Interviewer: What chemical problem does this site pose?

Designer: The target, an NTF2-related export protein from Malacalcyonacea, presents a largely helical surface where acidic and basic side chains surround a few hydrophobic ones. A nanobody has to cover the greasy parts while accommodating both kinds of charge. All the structures and outcomes here come from computation, with no experiment to confirm them.

Interviewer: The target sequence is: MASKQESRKLLAEQASQSGEEFIQLYYDTFDKRRHVVSKLYSDASSLVWNGHHIKGSDKLNEFFVSLPTTVHNIYSMDCQPVSERAVPGSTTIAVFVGGTVEYEDNKPKIFSQNFVLTAEGKVWKVVSDCFRITT

The starting nanobody is: QVQLVESGGGLVQPGRSLRLSCAASGYTFIIQYMAWYRQAPGKQRELVASIILGEYPYYADSVKGRFTISRDNGKNTVYLQMNSLKPEDTAVYYCNVGYGYYWGQGTQVTVSS

In silico complex, binder last:
């Protein structure tokens, strides 16, 4: 009982720490190495961008490189492991990000972004992404 | 409890080679960003090379064509192969992972005759 519960807590903490590091890499890559960011996504991933659906890593790359230069500033980030009951046999985390994004010389806009990450061979990949400008 | 262990530094003559390695432990998952920085006496720490996903390297202009960054497949160990070393490459070399979160203690590289 206690050993199993403690093991689950340790896994959750390790997954959350790794997820936070992934998200820092994600936004730096997005801002500075835009052509690489789609490689952080699973081949079967999907994005909802301000209500618009984009599927597949080739389409994601085309979309991302079409966007203006960005600067993201992260104000909040919550990483939560997804229960094995919900995604059996998978290491999956949900990440909730709040912050600002600045497009070129425009004033910063408030955004929210939700990720579902899964470990593919112990490498984190985005499988679902929902982004929205909230201001 | 992430720990970084750097090795491979030393004193070498100009034109020779060294291979630095950095092993990261305390990670459950593969680290997707790994980098080498260096700091010469009296100078600020500077990025030398980085690699994303083991496949997307970046190099500072001063080392392009001479240095190669790589990672062991499936491991959290990053390497810096330093060829054609010059006196201006003399510095303490630091391993960096987690995009600035974790730093090694540094390994000294000295290139002199």
């Amino acid at each position: 009982m206690a050993s199993k519960q403690e093991s689950r807590k340790l896994l959750a903490e390790q997954a959350s720490q790794s997820g936070e590091e992934f998200i820092q890499l994600y936004y730096d890559t997005f801002d500075k190495r835009r052509h690489v960011v789609s490689k952080l996504y699973s081949d079967a991933s999907s994005l909802v961008w301000n209500g618009h659906h984009i599927k597949g890593s080739d389409k994601l790359n085309e979309f991302f490189v079409s966007l203006p230069t960005t600067v993201h500033n992260i104000y909040s980030m919550d990483c939560q492991p997804v229960s094995e009951r919900a995604v059996p046999g998978s290491t999956t985390i949900a990440v909730f990000v709040g912050g600002t994004v600045e497009y070129e010389d425009n004033k910063p806009k408030i955004f929210s972004q939700n990720f579902v990450l899964t470990a593919e061979g112990k490498v984190w990949k985005v499988v679902s992404d929902c982004f929205r400008i909230t201001t | 409890q992430v720990q970084l262990v750097e090795s491979g530094g030393g004193l070498v003559q100009p034109g020779r080679s060294l291979r630095l390695s950095c092993a990261a432990s305390g990670y459950t998952f593969i680290i997707q960003y790994m980098a080498w920085y260096r700091q010469a006496p009296g100078k600020q720490r500077e990025l030398v090379a980085s690699i994303i996903l083991g496949e997307y390297p970046y190099y500072a202009d001063s080392v392009k064509g001479r240095f190669t960054i790589s990672r062991d497949n499936g491991k959290n160990t990053v390497y810096l192969q330093m060829n054609s070393l010059k006196p201006e490459d003399t510095a303490v070399y630091y391993c960096n992972v987690g995009y600035g979160y974790y730093w090694g203690q540094g390994t000294q590289v000295t290139v002199s005759s």

With each chain numbered sequentially, how do they meet?

Designer: The binder's CDR1 reaches target K122, V123 and W124, where a loop joins a strand. CDR2 lies against target L25, R33, V36, K39 and L40, while CDR3 meets the acidic E21 and D28.

Interviewer: What does Y56→D in CDR2 do?

Designer: It is predicted to diminish binding sharply. The tyrosine rests against target V36 and K39, and its backbone hydrogen-bonds to R33. Aspartate might seem suited to those basic neighbours, but the variant has no reliable placement. Losing the ring's cover over V36 is a plausible cause.

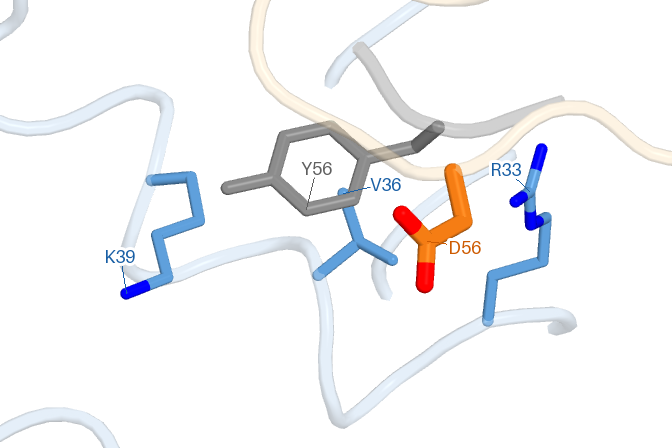
Y56→D near target R33, V36 and K39, overlaid on the earlier design's pose, with the old side chain gray, the new one orange and target residues blue. The close-ups each come from a single predicted structure, whose polar contacts are dashed; a bond that most other predictions lack is treated as absent in the text.

Interviewer: And S50→P, at the start of CDR2?

Designer: That also ranks far lower. The serine only grazes target R33, yet with proline the model cannot settle on a complex. Proline restricts the backbone and removes its amide hydrogen, so it may distort the base of the loop. The starting sequence remains the working design.

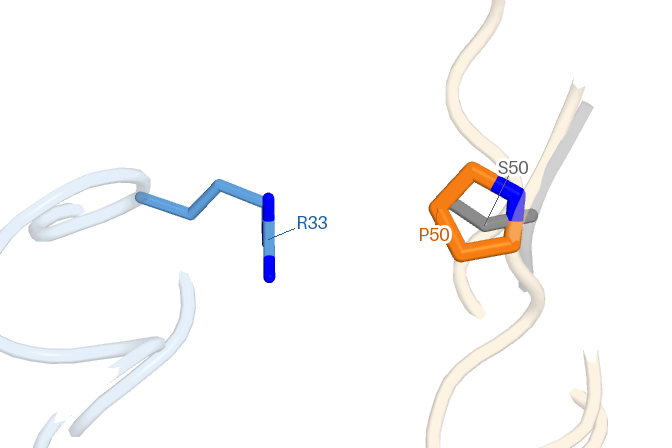
S50→P beside target R33.

Interviewer: How about I30→E in CDR1?

Designer: This one is expected to help. Glutamate keeps isoleucine's packing against target K122 and V123 and adds a hydrogen bond between its backbone and that of K122. No salt bridge appears, so the benefit may lie in how the loop sits. Binder S50 also gains a hydrogen bond to target R33. The variant becomes the working design.

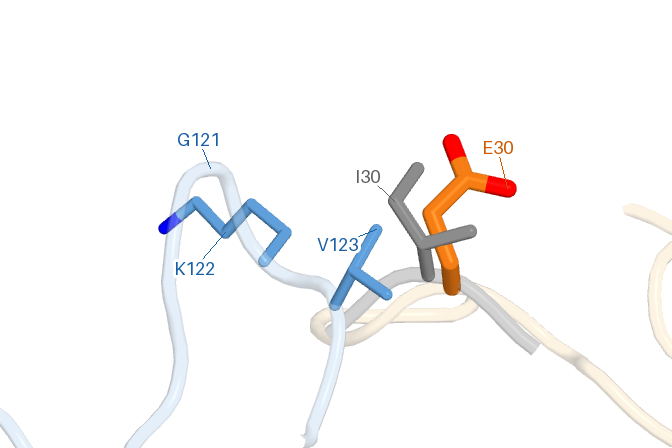
I30→E with target G121, K122 and V123.

Interviewer: What about I52→L with L53→Y in CDR2?

Designer: The pair is much less likely to bind, by the model. Binder I52 lies against target L25, T29, R33 and V36, and L53 against L40, but the variant yields no dependable pose. Tyrosine may be too bulky here, though the two mutations cannot be separated. Neither is kept.

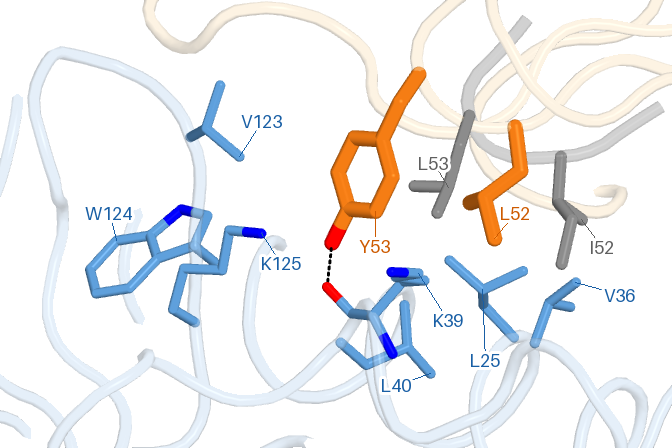
I52→L and L53→Y near target L25, V36, K39, L40 and V123.

Interviewer: Moving to CDR3, what comes of Y101→R?

Designer: It is predicted to boost binding. Tyrosine packs against target Q17 and E21 and hydrogen-bonds to E20. Arginine keeps the Q17 contact and forms salt bridges to both glutamates. A long, positive side chain seems well matched to this acidic stretch of helix, so R101 joins the working design.

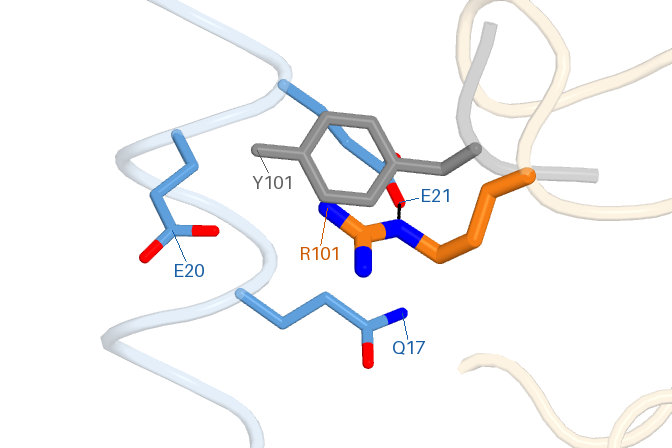
Y101→R facing target Q17, E20 and E21.

Interviewer: Suppose Y27→F in CDR1 comes with G98→P in CDR3?

Designer: That is expected to hurt badly. Without tyrosine's hydroxyl, position 27 loses its hydrogen bond to target E21 and most of its contact there. Proline, like the glycine before it, only brushes target Q24, but it may constrain CDR3. Either mutation could be responsible, and both are dropped.

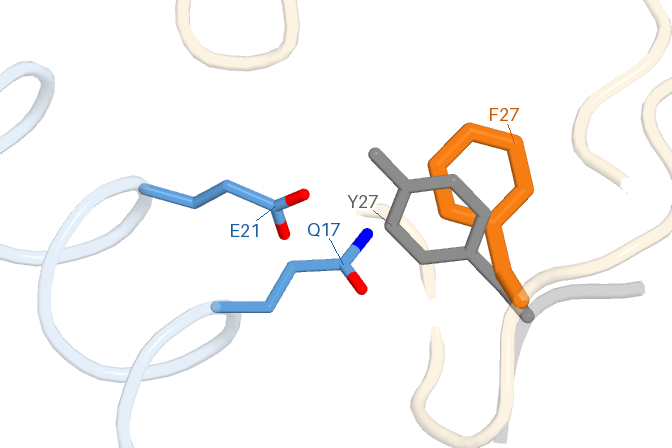
Y27→F near target Q17 and E21.

Interviewer: And M34→E in CDR1 with Y58→D in CDR2?

Designer: The variant ranks higher and becomes the working design. The contacts do not explain why: position 34 has no consistent contact either way, position 58 stays at the fringe of target R33, and binder Y27 loses its hold on target E21. Added negative charge near R33 might contribute.

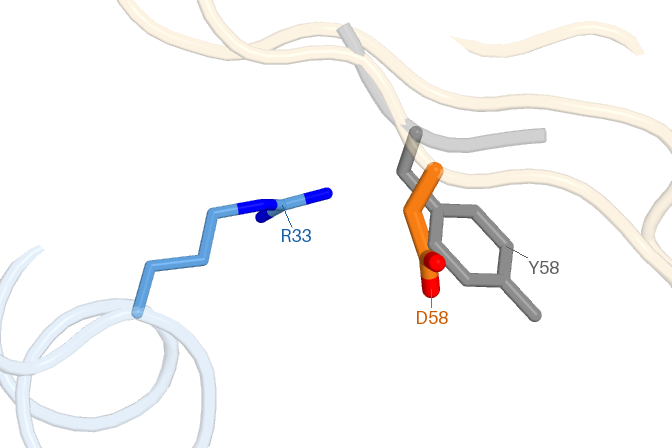
Y58→D near target R33.

Interviewer: What happens with D58→Q plus Y99→Q in CDR3?

Designer: This is expected to be a weaker binder. Q58 gains packing and a hydrogen bond with target R33. Q99 keeps tyrosine's contacts with target Q24 and L25 but loses both the packing and the hydrogen bond at D28. That loss, or the missing charge at 58, may outweigh the gain.

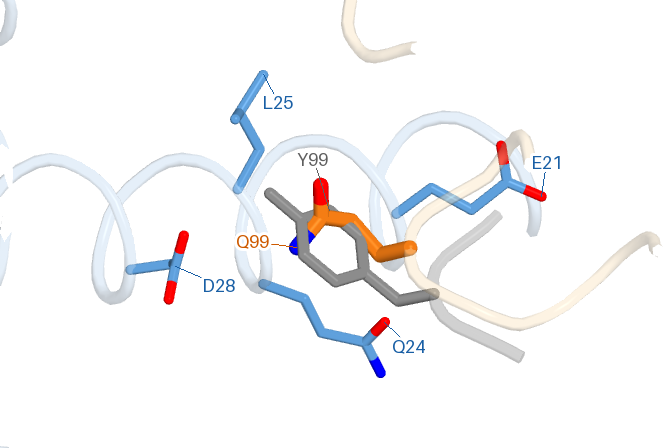
Y99→Q with target E21, Q24, L25 and D28.

Interviewer: How does G98→D with Y99→K fare?

Designer: It ranks lower. Lysine makes a salt bridge to target D28, though it gives up tyrosine's contact with Q24. Aspartate puts a negative charge close to target E21, which glycine only skims, and binder R101 loses its bridge to target E20. Repulsion is a reasonable suspect, but so is losing the ring.

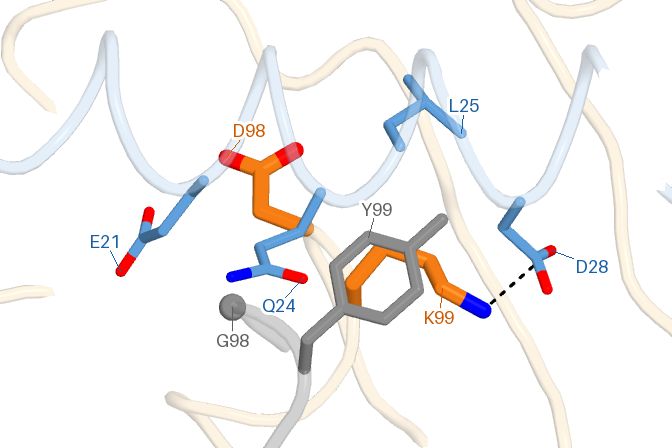
G98→D and Y99→K against target E21, Q24, L25 and D28.

Interviewer: What about the reversion D58→Y alone?

Designer: It is predicted to diminish binding, even though binder Y27 regains its hydrogen bond to target E21. Both residues at 58 have only marginal contact with target R33. This isolates a preference for aspartate over tyrosine, perhaps from longer-range attraction to the arginine. D58 stays.

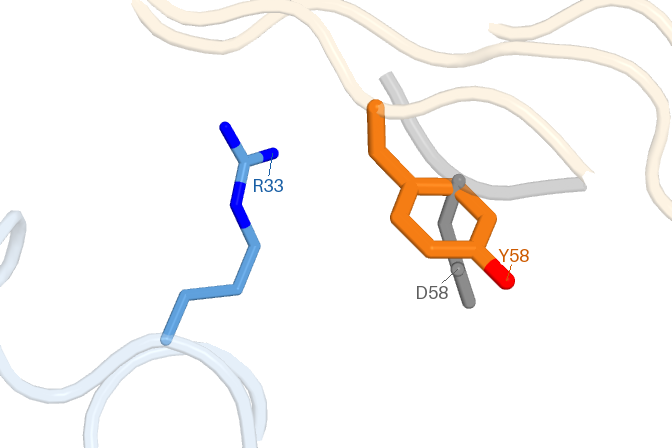
D58→Y near target R33.

Interviewer: And Y27→K?

Designer: By the model, it is far less likely to bind, and it is set aside. Y27 has no persistent target contact in the working design, whereas lysine forms a salt bridge to target E21. Binder Q32 loses target L25 but gains V123 and W124. These contacts do not account for the drop; the tyrosine may help shape CDR1.

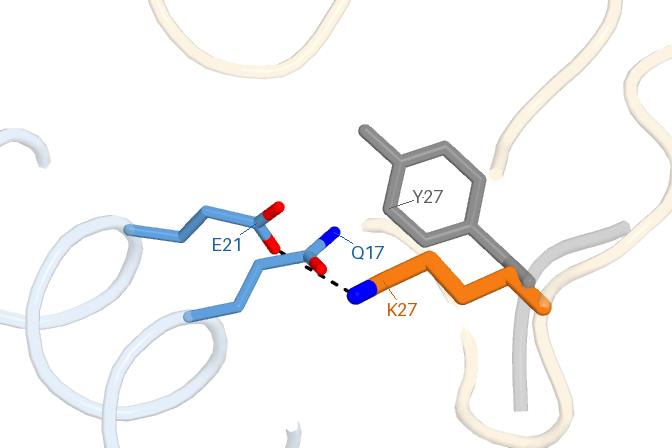
Y27→K with target Q17 and E21.

Interviewer: What does Y27→H with F29→L do in CDR1?

Designer: It too ranks far lower. Histidine, like tyrosine, makes no lasting contact, and leucine meets the same target residues as phenylalanine: A119, K122 and W124. The smaller leucine may fill that space less well, or the loop may again miss Y27. The contacts cannot decide, and both originals stay.

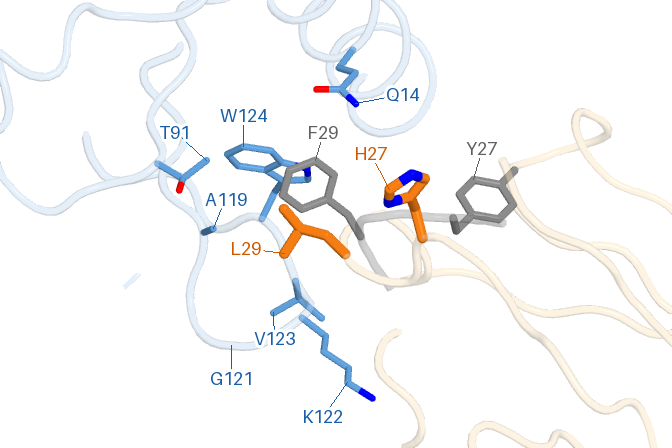
Y27→H and F29→L, with target residues including A119, K122 and W124.

Interviewer: How about E30→I together with Y99→S?

Designer: The combination is expected to hurt, so it is not carried forward. Isoleucine packs against target K122, V123 and W124, but the backbone hydrogen bond to K122 disappears. Serine retains only target Q24, giving up tyrosine's contacts with L25 and D28. Both losses could matter.

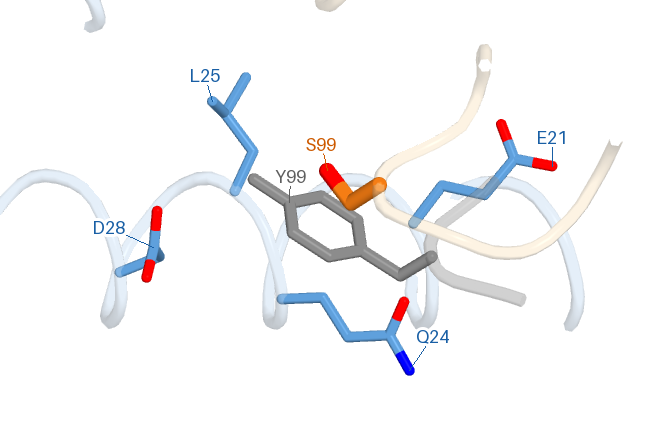
Y99→S with target E21, Q24, L25 and D28.

Interviewer: And I52→L with P57→F in CDR2?

Designer: This is expected to be a stronger binder, and it becomes the working design. Leucine keeps isoleucine's contacts with target R33 and V36 but leaves L25 and T29. Phenylalanine, like proline, hardly reaches R33. Elsewhere, binder G26 gains a backbone hydrogen bond to target Q17 and binder I31 meets target E21, while binder S50 and Y99 lose their hydrogen bonds to R33 and D28. The nanobody seems to reseat, and neither mutation can take sole credit. Leucine's tolerance here does cast suspicion on Y53 in the earlier pairing.

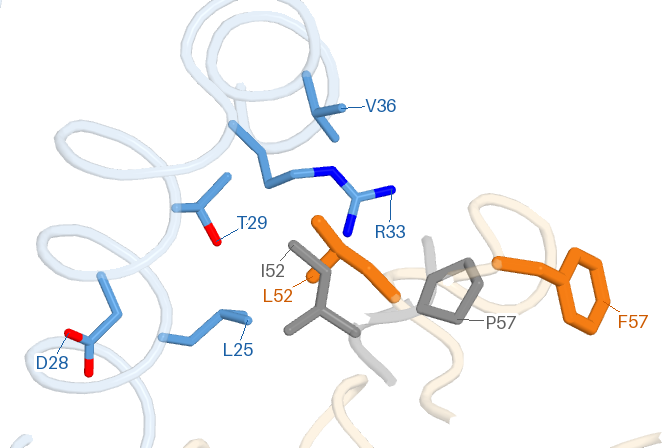
I52→L and P57→F near target L25, D28, T29, R33 and V36.

Interviewer: What if E34→M and L52→I are made together?

Designer: That is predicted to diminish binding greatly. Position 34 still has no regular contact. Isoleucine only skims target L25, D28 and R33, where leucine packs against R33 and V36, and the new contacts from binder G26 and I31 vanish. With F57 present, leucine may fit better, although an indirect role for E34 is also possible.

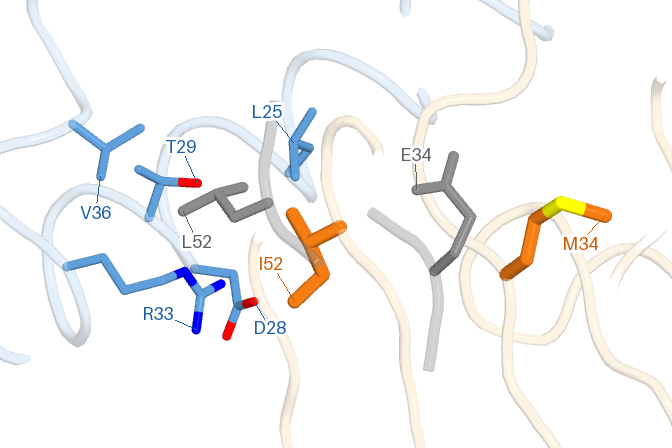
E34→M and L52→I, with target L25, D28, T29, R33 and V36.

Interviewer: Which design comes out best overall?

Designer: The one carrying I30→E, M34→E, I52→L, P57→F, Y58→D and Y101→R. It ranks far higher than the start, and its interface is predicted with confidence.

Its sequence is: QVQLVESGGGLVQPGRSLRLSCAASGYTFEIQYEAWYRQAPGKQRELVASILLGEYFDYADSVKGRFTISRDNGKNTVYLQMNSLKPEDTAVYYCNVGYGRYWGQGTQVTVSS

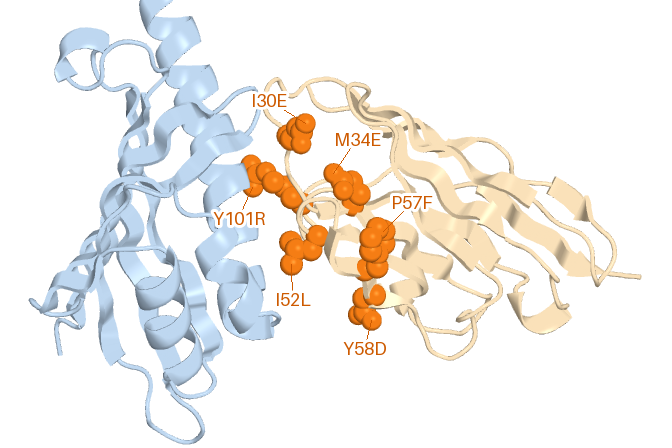
The final complex, with the target pale blue, the binder pale orange and side chains that differ from the start as orange spheres.

Interviewer: So what does this target want from a binder?

Designer: The predictions favor matching each patch separately. In CDR3, they favor arginine at 101 facing target E20 and E21, with Y102 also hydrogen-bonding to E21. Binder Y99 covers target L25 and D28 and hydrogen-bonds to T29; its replacements all rank lower, though each comes with another mutation.

In CDR2, the favored design has leucines at 52 and 53 and tyrosine at 56 gathered around target V36, with L53 reaching K39 and L40. Aspartate is preferred at 58, near target R33. In CDR1, F29 lies against target A119, K122 and W124, glutamate at 30 pairs backbones with K122, and Q32 meets L25 and V123.

The predictions argue against proline at 50, aspartate at 56 and replacing Y27, and less certainly against bulk at 53 or proline or aspartate at 98. They also suggest that a new salt bridge is not enough when it costs a residue that may support the loop.